# Changes to a nanobody against eel dermatopontin

The target is dermatopontin from Anguilla anguilla.

Target sequence: MSKINFVVFLIAGLQVAGIEMWQNDYDQRLYYTCSGRDSISMITSKHDNGRGDRVWDFSCKQSFDSFSECFWSPYVNWFDEEFAFSCPSNYIISGMESYHENKYEDRRWKFKCCRVNNY

Starting nanobody, numbered sequentially along the chain: QVQLQESGGGLVQAGGSLRLSCTYSGQTSGIWFLGWFRQAPGKERETVATIGVRDGITQYADAVKGRFTISRDNAKDTVYLEMNSLKPEDTAVYYCASFDYTPGGGTTLNWGQGTQVTVSS

Predicted starting complex, target first:
Amino acid sequence: MSKINFVVFLIAGLQVAGIEMWQNDYDQRLYYTCSGRDSISMITSKHDNGRGDRVWDFSCKQSFDSFSECFWSPYVNWFDEEFAFSCPSNYIISGMESYHENKYEDRRWKFKCCRVNNY
Amino acid sequence: QVQLQESGGGLVQAGGSLRLSCTYSGQTSGIWFLGWFRQAPGKERETVATIGVRDGITQYADAVKGRFTISRDNAKDTVYLEMNSLKPEDTAVYYCASFDYTPGGGTTLNWGQGTQVTVSS
Repeated sequence: MSKINFVVFLIAGLQVAGIEMWQNDYDQRLYYTCSGRDSISMITSKHDNGRGDRVWDFSCKQSFDSFSECFWSPYVNWFDEEFAFSCPSNYIISGMESYHENKYEDRRWKFKCCRVNNY
Repeated sequence: QVQLQESGGGLVQAGGSLRLSCTYSGQTSGIWFLGWFRQAPGKERETVATIGVRDGITQYADAVKGRFTISRDNAKDTVYLEMNSLKPEDTAVYYCASFDYTPGGGTTLNWGQGTQVTVSS
């Protein structure tokens, strides 16, 4: 964690504040996965018009009771292509990876699918 | 619907090599990706390798990187898994699978019947 910001110090008492903790830098590769039994529960994102890209952050929560088998999808979209992705039946999204290409000002995405144990 | 048929499994000595084949047929125009999975006795099924149909990009499980190669022959509607430097822990039933795009954004996973690979020490 980096140093505390003066603005943070002046607001409602002391907070431990660091530099913004995004999972990627603008135009850079994004890689994020939840631990073992967790799934993605929150997506936070910010756009920068000058960079033509977004930075991302995620939260996880426990969503299944036991060790899950997991696999990665291939990259599921071409640049400038609309896509929607769902994991197969009995799998949930547990992570993602993405890369950016300046030529297209866009990203390709792949997703980690982990099996939910249903009885 | 996509039909998948594996072949080429068998018994091989540790350090040996084997080539698996999978022929796919049926409604294949919607296939995004083809892949190999494996399931060892008493274990869960795991991804081994995938190949993108549109872009040819391959991905491998860490346990097989540098030893296994996935490839595709478009003319024969066949995907291959070349397995080198085989280890007893590679012993499993190997399944071919297709990831089919569904209009409206779903991915459908279709499975072959599997082929046994046994690596003796």

Every structure and binding effect described here is a computational prediction, not a measurement.

## F99R

F99R, in the binder's CDR3, decreases predicted affinity relative to the starting design, which remains the template (the best design so far). An aromatic ring gives way to a flexible, positively charged side chain. Neither version has a reliable modelled position on the target, so contacts cannot explain the result.

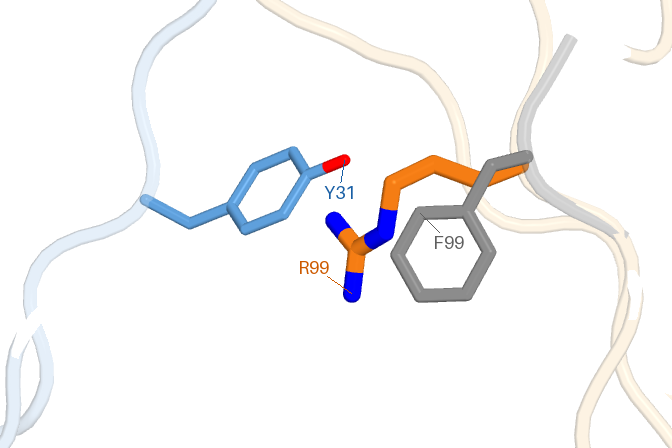
F99R near target Tyr31, with the template superposed on the mutant's pose, the old side chain in gray, the new in orange and the target in blue. Dashes in these pictures mark polar contacts in a single prediction; the description keeps to bonds found in a majority of the models.

## D55N

With D55N in CDR2, the mutant ranks lower and is dropped. Asparagine keeps roughly the shape of aspartate but lacks its negative charge. That charge may matter, although both poses are too uncertain to identify a partner for it.

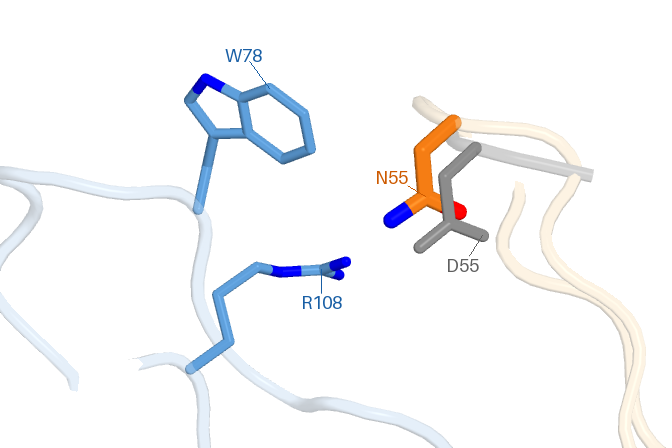
D55N with target Trp78 and Arg108.

## R54F

R54F gives a poorer predicted binder, so the template keeps Arg54. Phenylalanine offers this CDR2 position a nonpolar ring, but cannot form arginine's salt bridges or side-chain hydrogen bonds. The binding geometry remains unresolved.

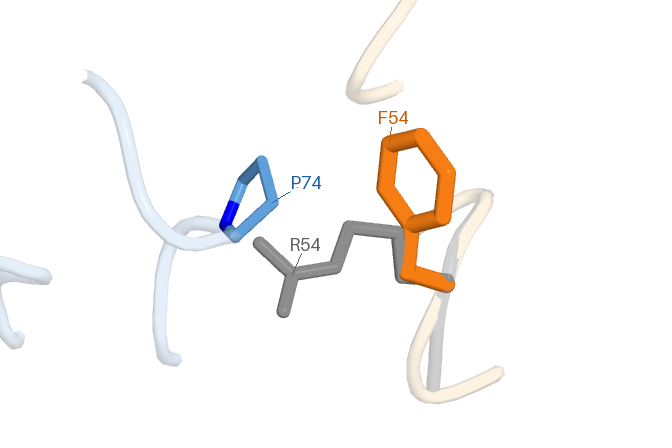
R54F near target Pro74, with the template overlaid on the mutant's pose.

## F33E + D55G + T107G

The predicted effect of F33E + D55G + T107G is negative, and none is kept. CDR1 trades a ring for an acid, while CDR2 and CDR3 each gain a glycine, which generally loosens a loop. Their separate contributions are unknown.

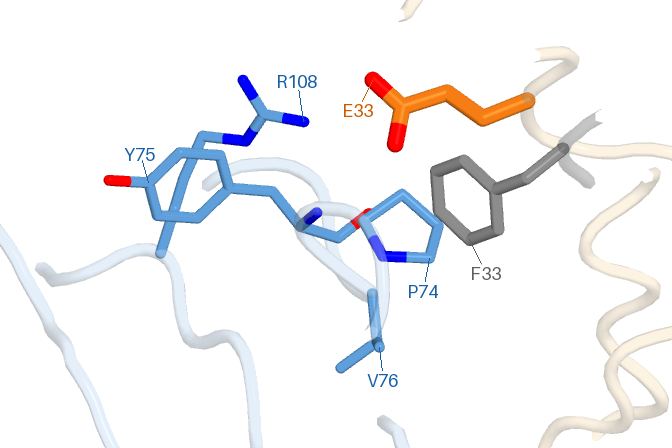
F33E with target Pro74, Tyr75, Val76 and Arg108.

## Y101L

Y101L leaves predicted affinity about the same, and the template retains Tyr101. Leucine preserves hydrophobic bulk in CDR3 without the ring or hydroxyl. With no dependable pose, this tolerance says little about the residue's role at an interface.

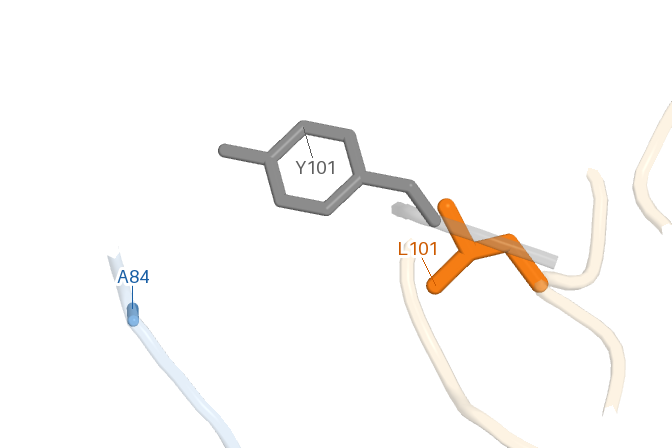
Y101L with target Ala84.

## R54H

R54H weakens the modelled interaction and is set aside. Histidine is polar, but shorter than arginine and mostly neutral. As with phenylalanine, lost reach or charge could be responsible, though no trustworthy contacts confirm it.

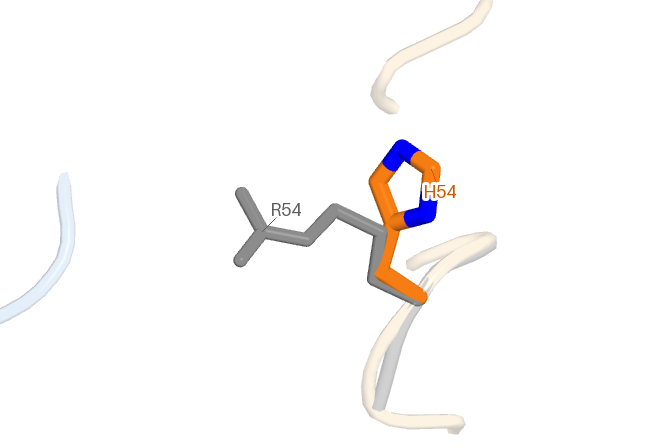
R54H, with the template superposed on the mutant's pose and no target residue near enough to draw.

## F33Y + Q59Y + T107I

The mutant F33Y + Q59Y + T107I ranks lower than the template, which stands. It adds a hydroxyl in CDR1 and a ring in CDR2, and makes CDR3 more hydrophobic. The extra bulk yields no convincing pose, and no single change can be blamed.

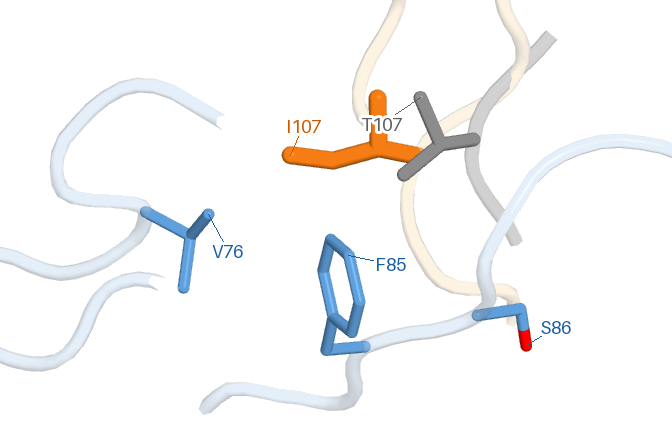
T107I with target Val76, Phe85 and Ser86.

## R54Y + D55Q + G104M

For R54Y + D55Q + G104M, predicted affinity decreases, and the set is discarded. Two neighbouring charges disappear from CDR2, while a CDR3 glycine acquires a long nonpolar side chain. The uncertain structures do not show which matters.

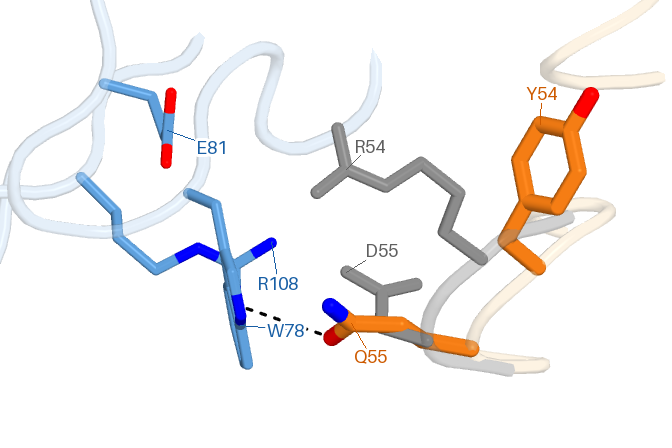
R54Y and D55Q with target Trp78, Glu81 and Arg108.

## D55L

D55L has a negative predicted effect, so Asp55 stays in the binder. Nonpolar leucine and polar asparagine both fall short here, suggesting that the missing carboxylate is the common factor.

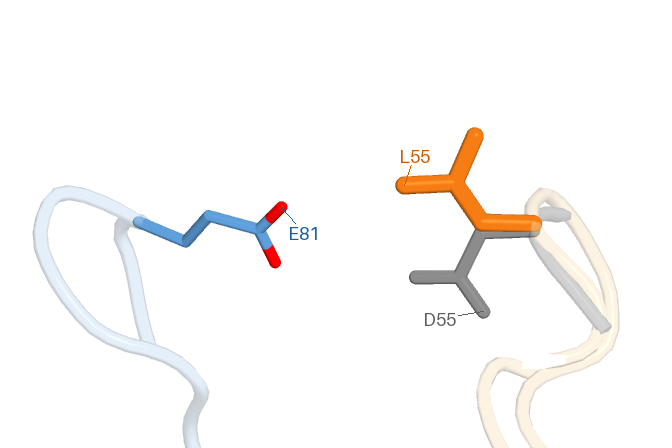
D55L near target Glu81, with the template aligned to the mutant's pose.

## F33E + R54I + G105D

Combining F33E + R54I + G105D makes the modelled interaction weaker, and the template is unchanged. Each change, one per CDR, makes the binder more negative. Without a settled pose, the result cannot be traced to any particular repulsion.

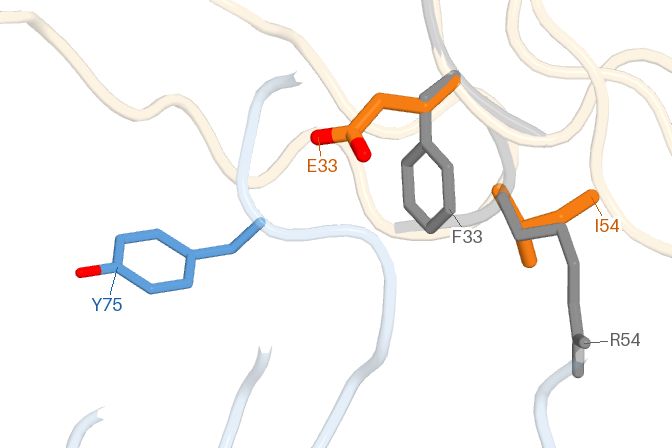
F33E and R54I with target Tyr75, the template overlaid on the mutant's pose.

## F33Y + F99Y + G105K

F33Y + F99Y + G105K is a poorer predicted binder and is not carried forward. Rings in CDR1 and CDR3 gain hydroxyls, and CDR3 also gains a positive charge. Burying unpaired polar groups is generally costly, but the model is too uncertain to show whether that happens.

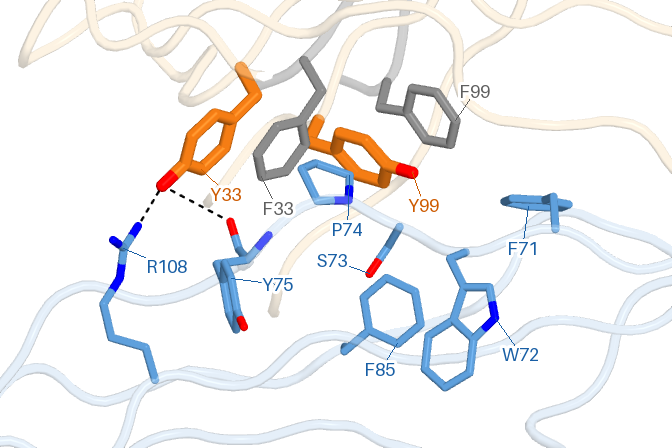
F33Y and F99Y with target residues including Phe71, Pro74, Tyr75 and Phe85.

## D55V

Predicted affinity decreases with D55V, which is also dropped. Branched, hydrophobic valine joins leucine and asparagine as an uncharged replacement that ranks below aspartate. A preference for the acid remains an inference from rankings alone.

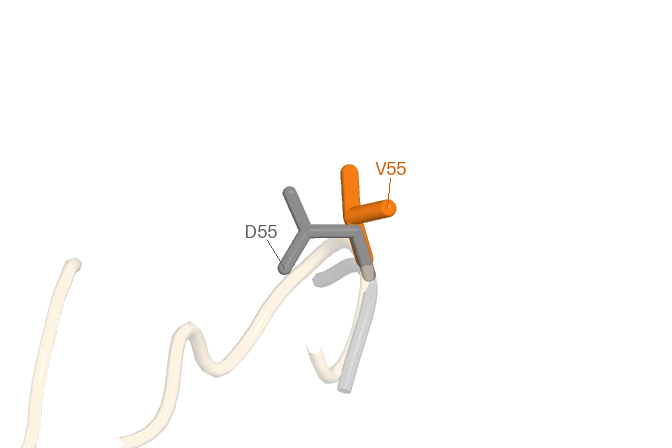
D55V, with the template aligned to the mutant's pose and no target residue within drawing range.

## G56S

G56S ranks about level with the template, which keeps Gly56. Serine adds a small polar side chain to CDR2 and restricts its backbone somewhat. The binder's placement is unclear either way.

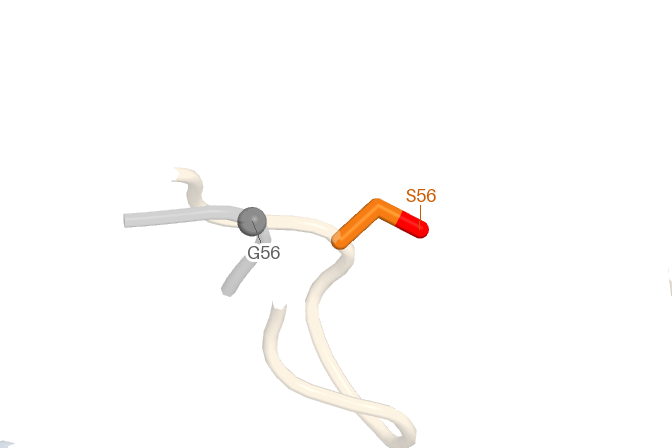
G56S, with no target residue close enough to show.

## R54N + D55S + L109Y

The modelled interaction gets weaker with R54N + D55S + L109Y, and none is adopted. CDR2 loses two charges as CDR3 gains an aromatic ring. No reliable pose emerges, and the effect of tyrosine cannot be separated from those of the CDR2 changes.

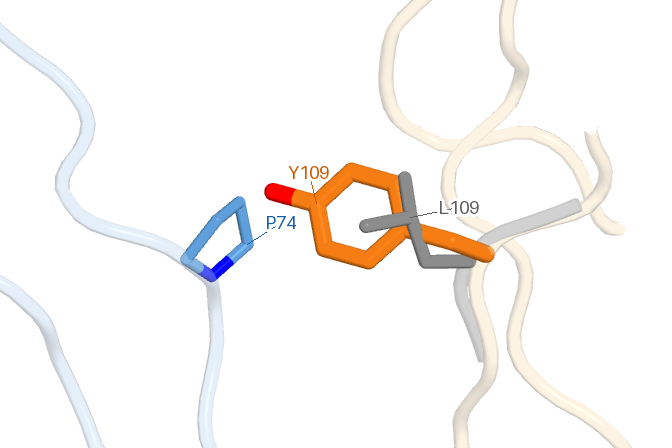
L109Y near target Pro74, with the template superposed on the mutant's pose.

## F99N

F99N ranks lower, leaving Phe99 in the template. Asparagine, like arginine, replaces this CDR3 ring with a polar group. Both results suggest that aromatic or hydrophobic surface is useful here, though there are no dependable contacts to check.

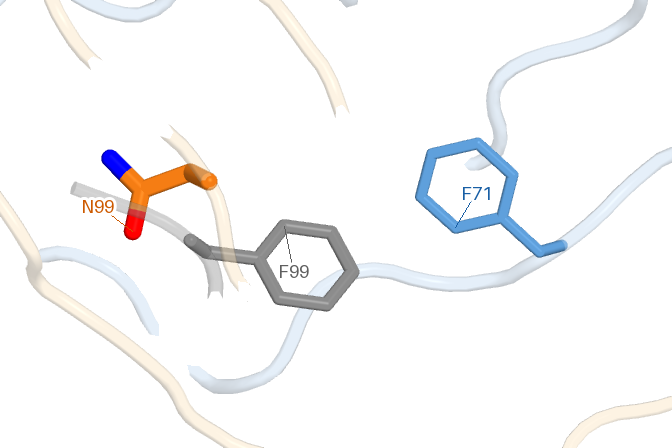
F99N with target Phe71.

## L109H

The predicted effect of L109H is negative, and the template stays as it is. A small polar ring replaces a hydrophobic CDR3 side chain. Loss of nonpolar surface is a possible cause, but the pose is still undetermined.

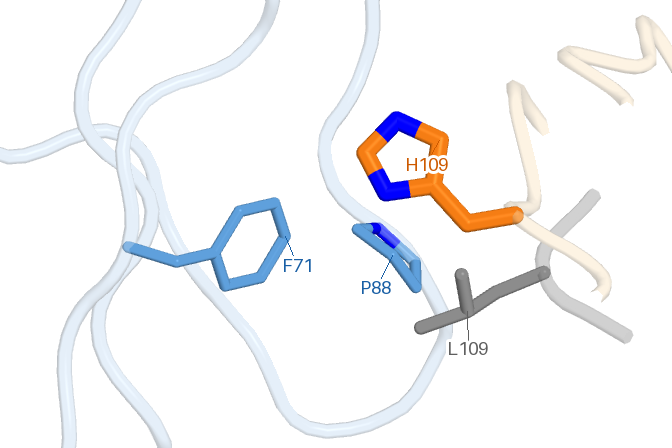
L109H with target Phe71 and Pro88.

## L109W

L109W increases predicted affinity, and this mutant becomes the template. With Leu109 the binder has no reliable placement; with Trp109 it has a pose that can be interpreted. The tryptophan rests against target Phe71, in a strand, and Phe85, Cys87 and Pro88, in a loop. It also forms a hydrogen bond to the backbone of target Ser86.

A broad indole ring plausibly suits this hydrophobic patch because it spans several residues at once. Aromatic character alone seems insufficient, since the smaller, more polar histidine ranks below leucine. The tyrosine mutant also ranks lower, but its accompanying changes cloud that comparison.

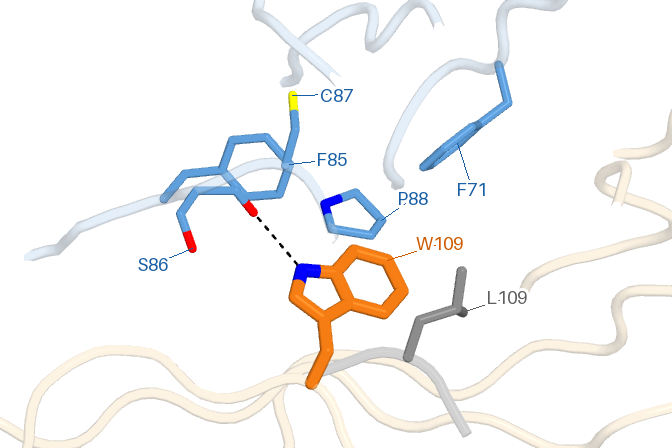
L109W with target Phe71, Phe85, Ser86, Cys87 and Pro88.

## W32F + T50F + F99W

Adding W32F + T50F + F99W to the Trp109 template gives a far better predicted binder, and all three changes are kept.

In CDR1, Trp32 lies against target Val76, Asn77 and Trp78. The smaller Phe32 keeps the first two and meets Tyr75 in place of Trp78. In CDR2, Thr50 touches target Pro74, whereas Phe50 also reaches Phe71. In CDR3, Phe99 contacts target Phe85; Trp99 retains that contact, extends to Val76 and Ala84, and hydrogen-bonds to the Ser86 backbone.

Unchanged binder residues adjust too. Tyr101 gives up its packing and hydrogen bond with target Glu82 and gains a hydrogen bond to the backbone of target Val76, while binder Phe33 loses its contact with that valine.

Fuller coverage of the target's nonpolar surface is a reasonable explanation for the large predicted gain. The changes arrive together, however, so none can be credited individually.

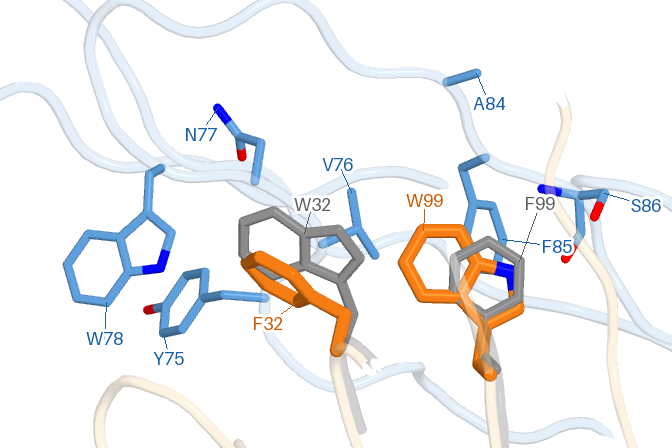
W32F and F99W with target Tyr75, Val76, Asn77, Trp78, Ala84, Phe85 and Ser86.

## W32F + T50F + F99W + L109W

The best design overall carries W32F + T50F + F99W + L109W. It ranks far higher than the start, with moderate confidence in its predicted interface.

Final sequence: QVQLQESGGGLVQAGGSLRLSCTYSGQTSGIFFLGWFRQAPGKERETVAFIGVRDGITQYADAVKGRFTISRDNAKDTVYLEMNSLKPEDTAVYYCASWDYTPGGGTTWNWGQGTQVTVSS

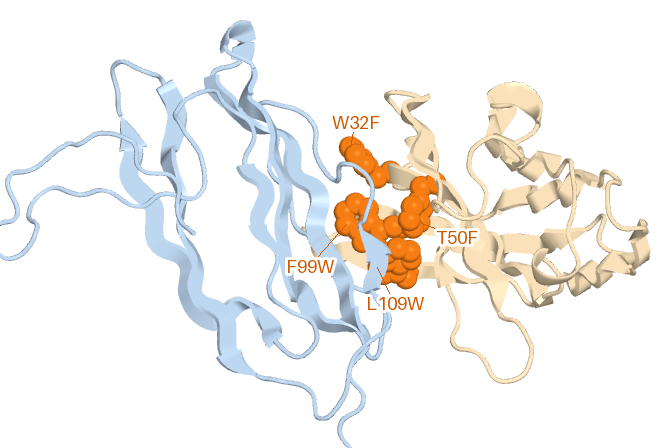
The whole final complex, with the target pale blue, the binder pale orange and side chains that differ from the start as orange spheres.

## What this target wants from a binder

The predictions favor aromatic coverage of target Phe71 and the loop stretches Pro74 to Asn77 and Phe83 to Pro88. Tryptophan at binder position 109 has the clearest individual support. Phe32, Phe50 and Trp99 are supported as a group, and both Trp99 and Trp109 combine packing with a hydrogen bond to the target's Ser86 backbone. Binder Phe33, Ile57, Tyr101 and Thr107 extend this surface, along with framework Phe37, Thr47 and Trp111.

The model also favors complementary charges in CDR2. Binder Arg54 pairs with target Glu81 and binder Asp55 with target Arg108, and both lean on target Trp78. These salt bridges fit the lower rank of every mutant altering either position, although those comparisons involve uncertain poses. Binder Gln59 adds hydrogen bonds to target Lys110 and the Trp72 backbone. Framework Glu44 pairs with target Arg115, but also sits near the like charge of target Glu69.

On the evidence of changes to the starting design, the predictions argue against removing the charge at binder position 54 or 55, placing arginine or asparagine at 99, or using histidine at 109. They favor broad, largely nonpolar rings against the target's hydrophobic surface, with the CDR2 charge pair left intact.